# Mutating a minibinder against a DUF5615 protein

The target is a DUF5615 domain-containing protein from Bacteroidota, possibly a single domain of it.

Target sequence: MKALCDVHIAFKVVYFLQKNGIETKHVNELPNGCFTADPEICDFADQGDYVMITKDADFLDSFLLQKSPRKLLKINLGNITTSRLIAILEENIDYLKSFFETNEGCIEIYSDRIFAYKPN

Starting minibinder: MLSRKEALEYIKKFAKSKGFVVYVIFNEKKALRVILLNEKTGKKIMVYARFNKNGLTDPDALKIWEVTEHQ

The predicted pose of the binder on its target:
């Protein structure tokens, strides 16, 4: 599993994922940094087989309509602390790795449930 | 063209005809996402409908996704 974190994801999350053996980049590390357009982010993720990690519904819409990015993790936790987000990711990290190593698809994380979507 | 309300009613009728109940409704700015549950099998699917200002132009353009829920 490889990961690409959107601009709104803290670098502390990047370091956590790397500590768990997940090759992880932040959108700010791309040639155009935080000004990288959404289609370019999706193309970069798909070309490198990155799981796109985001809070932005526009990436979910792109996945559902265009099947890009091919691998998407959508965070739906509202205004939680970075430490709280890391705790939730840590609790589910084996599931996330297993899913994205064997599937193209999307995972949505809510406070009380996790949904996974695959092409039908 | 279907309105958001008409699309939801269509999805409910589709669900009933296939043995599904409505499980979750995500009513979003540009889309309606409805997770359906077959209570007998535990199978879940999501129906995704996209809208513009004039509504949903083609009911057959609804997207269906396989859904699993992680506990």
């Amino acid at each position: 599993m490889k990961a690409l974190c959107d601009v709104h994801i803290a670098f502390k999350v990047v370091y956590f994922l790397q500590k768990n053996g997940i090759e992880t980049k932040h959108v700010n590390e791309l040639p155009n940094g935080c000004f990288t357009a959404d289609p370019e982010i999706c193309d970069f993720a798909d070309q490198g087989d990155y799981v796109m990690i985001t809070k932005d519904a526009d990436f979910l819409d792109s996945f559902l309509l265009q099947k890009s990015p091919r691998k998407l993790l959508k965070i739906n936790l509202g205004n939680i602390t970075t430490s709280r987000l890391i705790a939730i990711l840590e609790e589910n990290i084996d599931y996330l790795k297993s899913f994205f190593e064997t599937n193209e698809g999307c995972i949505e994380i809510y406070s009380d449930r996790i949904f996974a979507y695959k092409p039908n | 063209m279907l309105s958001r309300k008409e699309a939801l009613e269509y999805i409910k009728k589709f669900a009933k005809s296939k043995g599904f109940v409505v499980y979750v409704i995500f009513n979003e700015k540009k889309a309606l996402r409805v997770i359906l549950l077959n209570e007998k099998t535990g199978k879940k699917i999501m129906v995704y409908a996209r809208f513009n200002k004039n509504g949903l132009t083609d009911p057959d353009a609804l997207k269906i996704w396989e859904v699993t829920e992680h506990q």

All structures and effects on binding described here are computer predictions, not measurements.

## Candidate 1

What happens when the starting design takes K13E, in its first helix, and W65Y, in its fourth strand?

Result: The candidate ranks about the same, and neither mutation is kept. Binder position 13 makes no steady target contact with either charge. The binder's W65 packs against target F63, L64, K67, Y117, K118 and P119. The smaller tyrosine keeps only L64 and P119, but its hydrogen bond to the L64 backbone may make up for the lost packing.

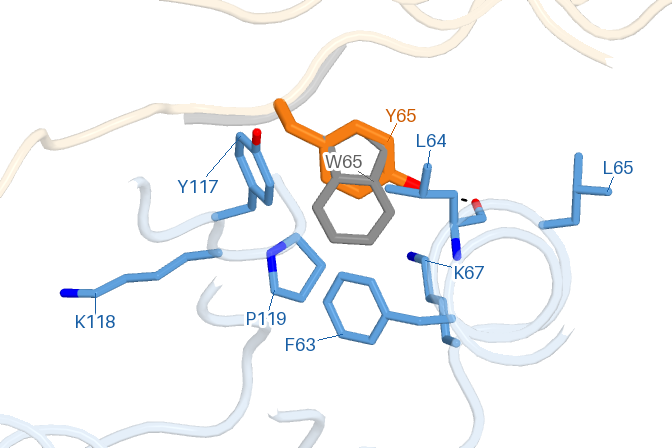
W65Y is shown near target F63, L64, K67 and P119, with the old side chain gray, the new one orange and target residues blue. Here and below, any dashes link polar atoms that lie close in one sampled model; the text counts only contacts that most of the models share.

## Candidate 2

How does A31S, in the binder's second strand, affect the ranking?

Result: The ranking hardly moves, so the starting design stays. Alanine and serine both just graze target D61, and the added hydroxyl finds no steady partner there. The binder's E28 no longer sits near the like-charged D61, with no apparent benefit.

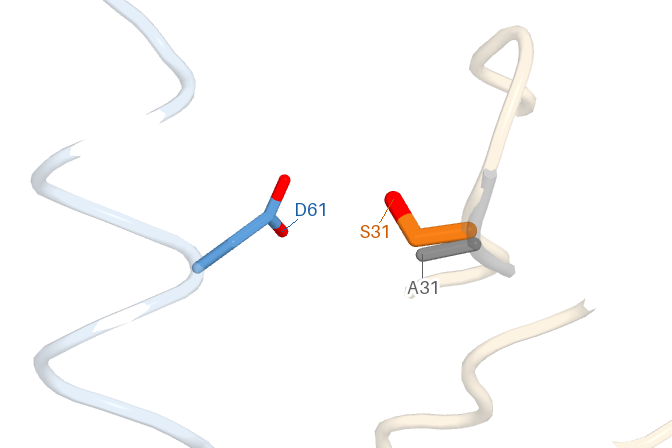
A31S is shown beside target D61.

## Candidate 3

What follows from pairing R50L, in the third strand, with E66Y, in the fourth?

Result: Predicted affinity is essentially unchanged, and the pair is set aside. Leucine keeps R50's packing on target L65 but cannot form its salt bridge with D61. The new Y66 retains the backbone hydrogen bond to target K118, and both packs against and hydrogen-bonds to N120. Elsewhere, binder E69 gains a salt bridge with target R113, while binder Y23 leaves target F115. Gains and losses may cancel.

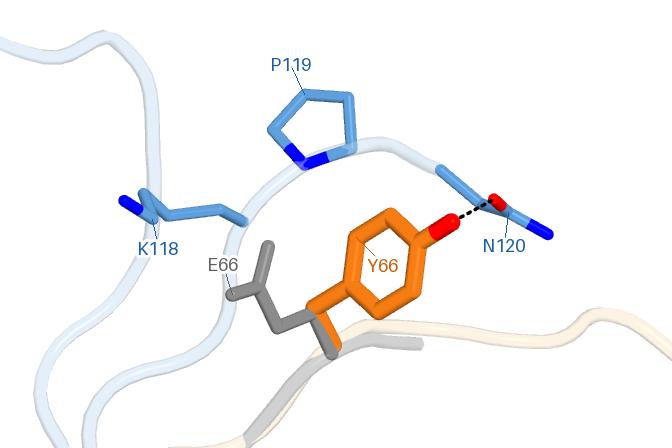
E66Y is shown with target K118, P119 and N120.

## Candidate 4

What does W65Y do on its own?

Result: It ranks level with the starting design, which remains in place. Tyrosine again trades tryptophan's broad packing for contact with target L64 and P119 and a hydrogen bond to the L64 backbone. Either aromatic ring seems to suit this site, and K13E is evidently not masking an effect in candidate 1.

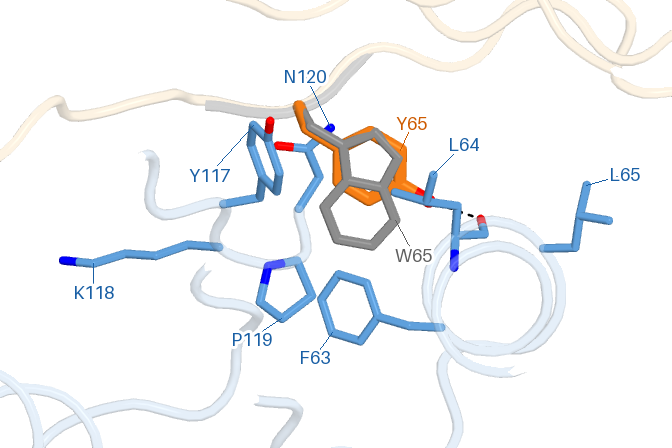
W65Y is shown with target F63, L64, Y117 and P119.

## Candidate 5

What is the effect of reversing a charge in the fourth strand with E69R?

Result: Predicted affinity is far lower, and the mutation is dropped. The binder's E69 packs on target F115, whereas arginine only brushes I114. Binder H70 also loses its backbone hydrogen bond to target I114, and binder W65 leaves target K67. A plausible cause is repulsion from target R113, the glutamate's partner in candidate 3, which could loosen the end of the strand.

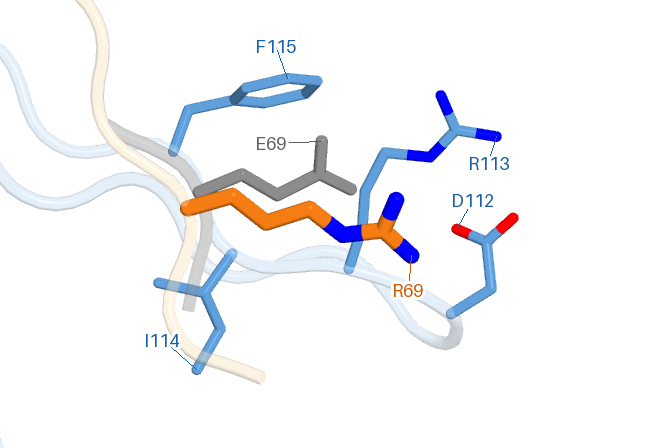
E69R is shown with target D112, R113, I114 and F115.

## Candidate 6

How does the design fare with Y48W in the third strand?

Result: No clear change in affinity is expected, so tyrosine stays. Tryptophan preserves the packing on target L64 and L65 but loses Y48's hydrogen bond to D61. Binder R50 also slips off target L65, and binder W65 off target K67. Covering the leucines with a ring appears to matter more than the hydrogen bond.

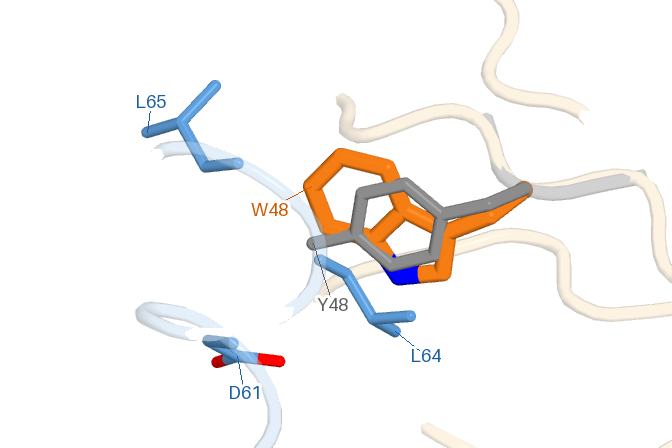
Y48W is shown with target D61, L64 and L65.

## Candidate 7

What does H70K do in the loop at the binder's C-terminus?

Result: The candidate ranks better and becomes the best design so far. Histidine packs on target Y95 and I114 and forms a backbone hydrogen bond with I114. Lysine keeps that bond and the Y95 contact, and adds a hydrogen bond to target N92. Its long, flexible chain probably helps by lying against the ring while carrying an amine to a polar partner. Binder E69 also gains a salt bridge with target R113, and binder E66 packs on target N120.

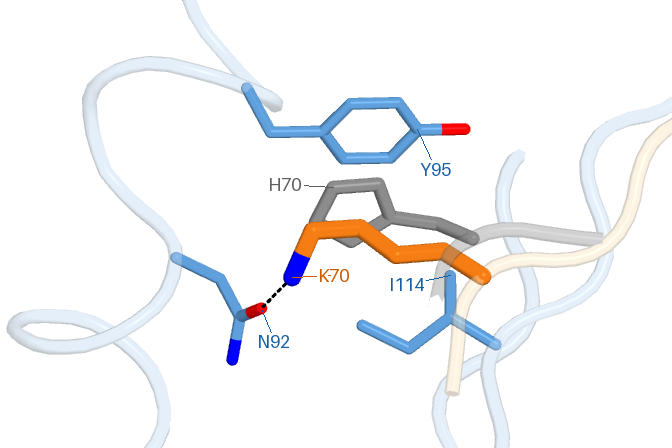
H70K is shown with target N92, Y95 and I114.

## Candidate 8

With K70 in place, what comes of R33V, in the second strand, and T68S, in the fourth?

Result: The pair is predicted to destabilize the complex greatly and is discarded. Valine, short and uncharged, loses R33's salt bridge with target E108 and makes no steady contact instead. Serine keeps T68's backbone hydrogen bond to target A116, but binder I64 and E66 both lose their packing on target N120. The missing salt bridge is the more obvious suspect. However, serine favors strands less than threonine does, and neither mutation is tested alone.

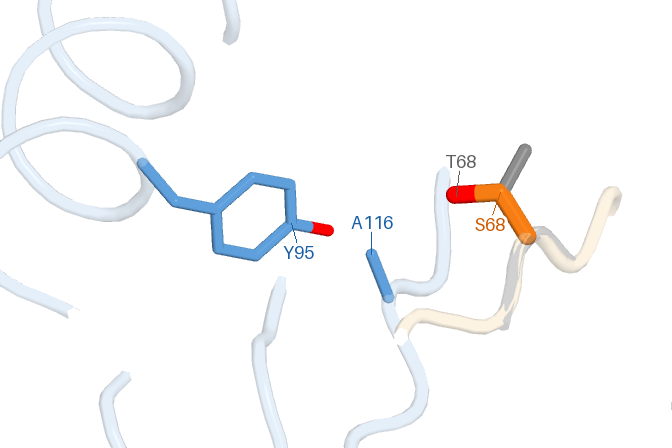
T68S is shown with target Y95 and A116.

## Candidate 9

How do K43R and K44M, neighbors in the third strand, change the prediction?

Result: They are expected to enhance affinity, and both join H70K in the best design so far. Neither original lysine touches the target steadily. R43 only skims target N120, and M44 makes no steady contact. The gains lie elsewhere: binder R33 hydrogen-bonds to target Y110, binder E66 hydrogen-bonds to target N120, and binder K70 packs on target I114. The effect may therefore be indirect, and it cannot be assigned to either mutation.

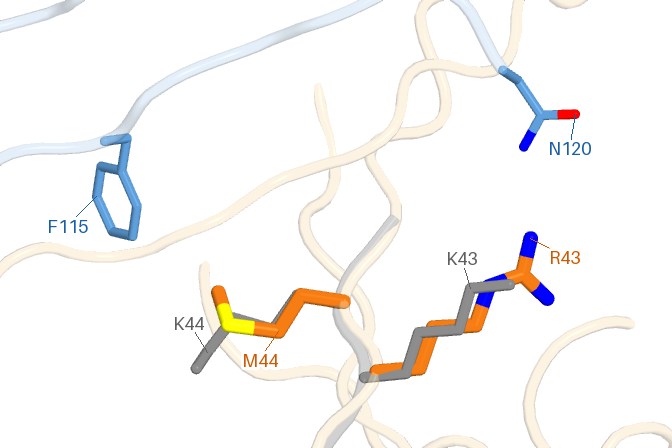
K43R and K44M are shown with target F115 and N120.

## Candidate 10

What happens when A31S is combined with R50H?

Result: This candidate ranks on a par with the best design so far and is not adopted. Serine barely reaches target D61. Histidine, like leucine in candidate 3, gives up R50's salt bridge with D61 while still packing on target L65. Together the two candidates suggest that this salt bridge is dispensable.

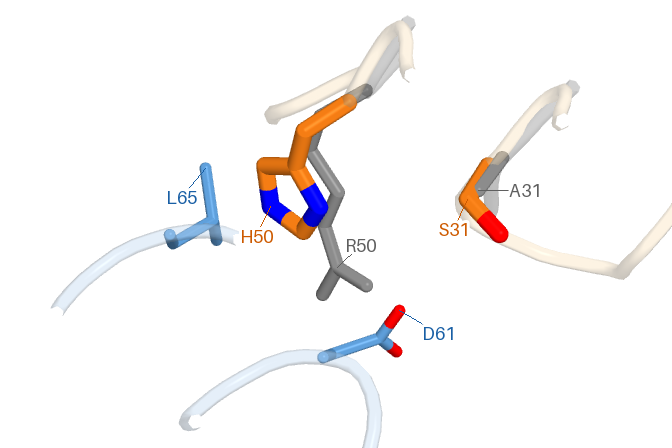
R50H and A31S are shown with target D61 and L65.

## Candidate 11

What happens when A31S is combined with T57I, in a binder loop?

Result: Predicted affinity is higher, and both mutations are carried forward. S31 again makes only glancing contact with target D61, and position 57 has no steady target contact as threonine or isoleucine. Binder W65 gains a hydrogen bond to the backbone of target L64, but the mutated residues' own contacts do not explain the improvement. The earlier neutral results with A31S hint at a role for T57I, which is not tested alone.

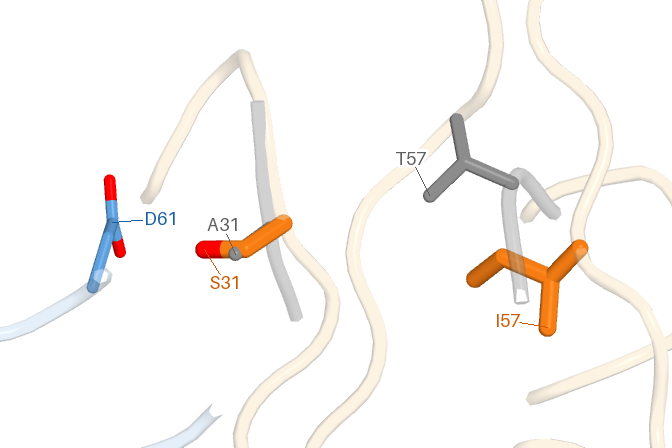
A31S and T57I are shown with target D61.

## Candidate 12

What is the effect of V24L, in the first strand, together with S31K?

Result: The ranking holds steady, and the best design so far stays as it is. V24 lightly touches target R113 and F115, and the longer leucine packs on F115. Lysine reaches farther than serine, packing against target D61 and forming a salt bridge with it. Binder W65 also packs on target Y117. These added contacts bring no predicted gain, perhaps because a surface salt bridge must compete with water.

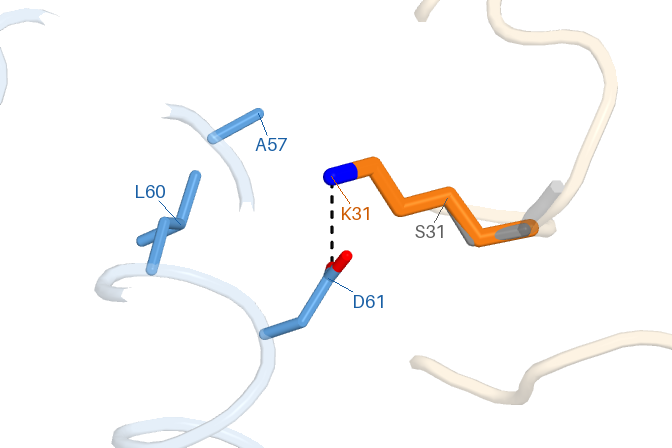
S31K is shown with target A57, L60 and D61.

## Candidate 13

How does the design respond to Y48F and E66Q?

Result: The complex is predicted to be about as stable as before, and neither mutation is retained. Phenylalanine lacks the hydroxyl that bonds to target D61 but still covers L64 and L65, echoing candidate 6. Glutamine keeps E66's backbone bond to target K118 and its packing on N120. It exchanges the hydrogen bond to N120 for one to the P119 backbone, and also packs on K118. Binder position 66 does not seem to need a charge.

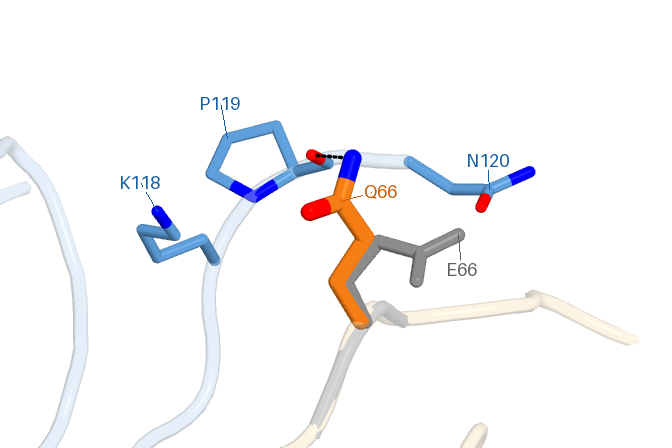
E66Q is shown with target K118, P119 and N120.

## Candidate 14

What follows when F26E, in a binder loop, accompanies Y48W?

Result: The candidate ranks far worse and is rejected. F26 packs on target Y110 and F115. Glutamate contacts and hydrogen-bonds to Y110 but leaves F115, against which binder Y23 and V24 now pack. W48 still covers target L64 and L65 and here bonds to D61. Binder R33 and W65 lose their hydrogen bonds to target Y117 and L64, respectively. Since Y48W alone is tolerated in an earlier design, the likelier cause is F26E, which puts a charge against an aromatic patch.

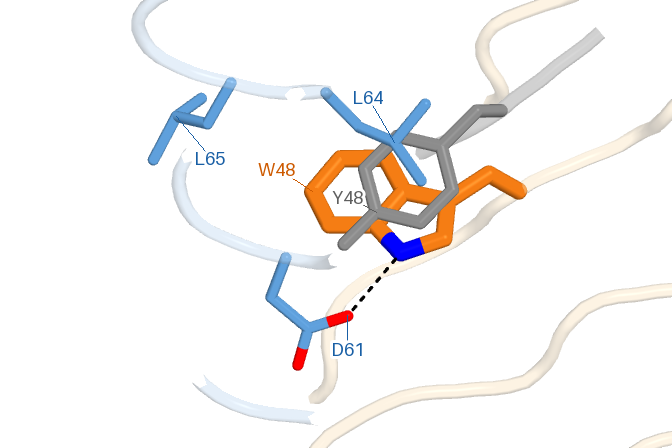
Y48W is shown with target D61, L64 and L65.

## Candidate 15

What does shortening a fourth-strand side chain with E66D do?

Result: Predicted affinity stays about level, so glutamate remains. Aspartate reproduces the backbone bond to target K118, as well as the hydrogen bond and packing with N120. The tolerance of tyrosine, glutamine and aspartate here fits a position that contributes mainly through its backbone.

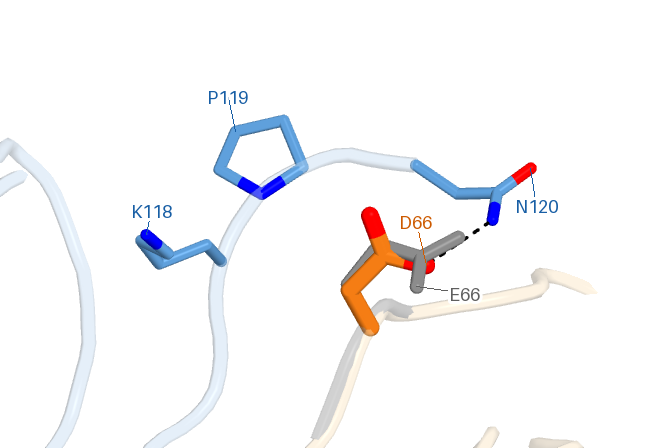
E66D is shown with target K118, P119 and N120.

## Candidate 16

What comes of R33K, in the second strand, with M46R, in the third?

Result: These mutations are expected to reduce affinity sharply and are not kept. Lysine preserves R33's salt bridge with target E108, though it hydrogen-bonds to Y110 instead of Y117. M46 packs on target L64 and Y117. Arginine leaves L64, stays on Y117 with an added hydrogen bond, and also pairs with E108. Binder E66 loses its backbone bond to target K118, while binder W65 shifts its hydrogen bond from target L64 to K118. Crowding positive charges beside a hydrophobic patch may disturb the strand pairing, although either mutation could be responsible.

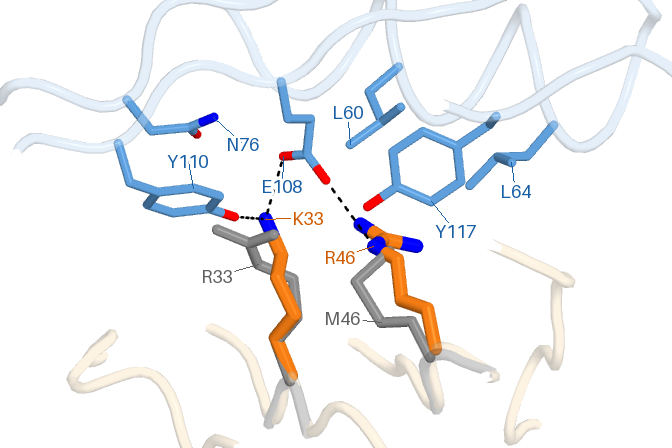
R33K and M46R are shown with target L64, E108, Y110 and Y117, with the old binder laid onto the new pose.

## Candidate 17

How does F26M affect the design?

Result: It ranks much the same as the best design so far, which keeps its phenylalanine. Methionine packs on the same target residues, Y110 and F115. Binder Y23 also packs on F115, while binder E28 comes near the like-charged target D61 and E108. Set beside candidate 14, this suggests that position 26 needs nonpolar bulk but not necessarily a ring.

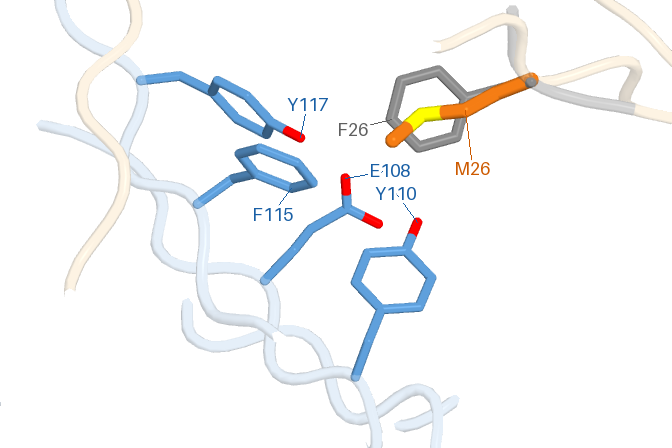
F26M is shown with target E108, Y110, F115 and Y117.

## Candidate 18

What is the effect of K63Q, in the fourth strand, together with K70V?

Result: Predicted affinity is lower, and both mutations are dropped. Binder position 63 only grazes target L64 and L65 with either residue. Valine keeps K70's packing on target Y95 and I114 and its backbone bond, but cannot hydrogen-bond to N92. Binder W65 and E66 also lose their bonds to the backbones of target L64 and K118, and a new salt bridge from binder K30 to target D58 does not compensate. Losing the N92 bond is a reasonable explanation given candidate 7, though K63Q may contribute.

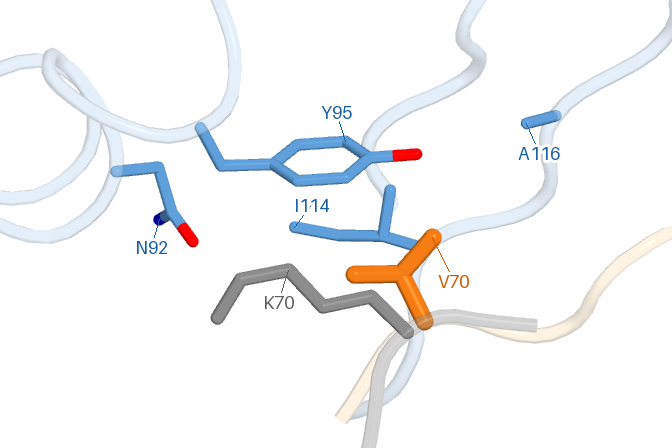
K70V is shown with target N92, Y95, I114 and A116.

## The final design

The best design overall is candidate 11, carrying A31S, K43R, K44M, T57I and H70K. It ranks far better than the starting design, and its interface is predicted with confidence.

Final sequence: MLSRKEALEYIKKFAKSKGFVVYVIFNEKKSLRVILLNEKTGRMIMVYARFNKNGLIDPDALKIWEVTEKQ

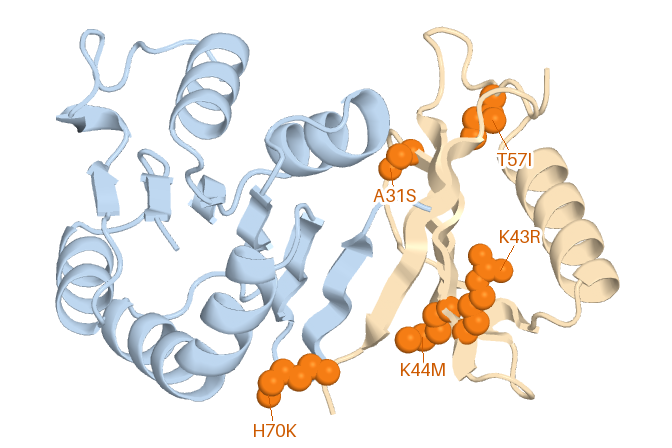
The final complex is shown with the target pale blue, the binder pale orange and the side chains that differ from the start as orange spheres.

## What this target wants from a binder

The predictions favor extending the target's sheet, with binder positions 66, 68 and 70 making backbone hydrogen bonds to target K118, A116 and I114. Position 66 accepts varied side chains. Position 69 favors glutamate over arginine, probably because it faces target R113. At 70, lysine does best of the residues tried, lying against target Y95 and reaching N92.

Around this strand, the predictions favor nonpolar packing. Binder position 26 suits phenylalanine or methionine against target Y110 and F115, with binder I35 also on F115. Binder M46 and V67 cover target Y117. Aromatic rings at binder positions 48 and 65 cover the target helix around L64, with some freedom in the choice of ring.

Among polar contacts, binder R33 opposite target E108 looks worth keeping, although it is only ever changed alongside another mutation. Bonds to target D61 appear optional. The changes to avoid are a positive charge at binder position 69 and, on less direct evidence, charges at 26 or 46 and valine at 70. Extra salt bridges alone do not guarantee higher predicted affinity, while mutations with little direct contact can raise it for reasons the contacts leave unclear.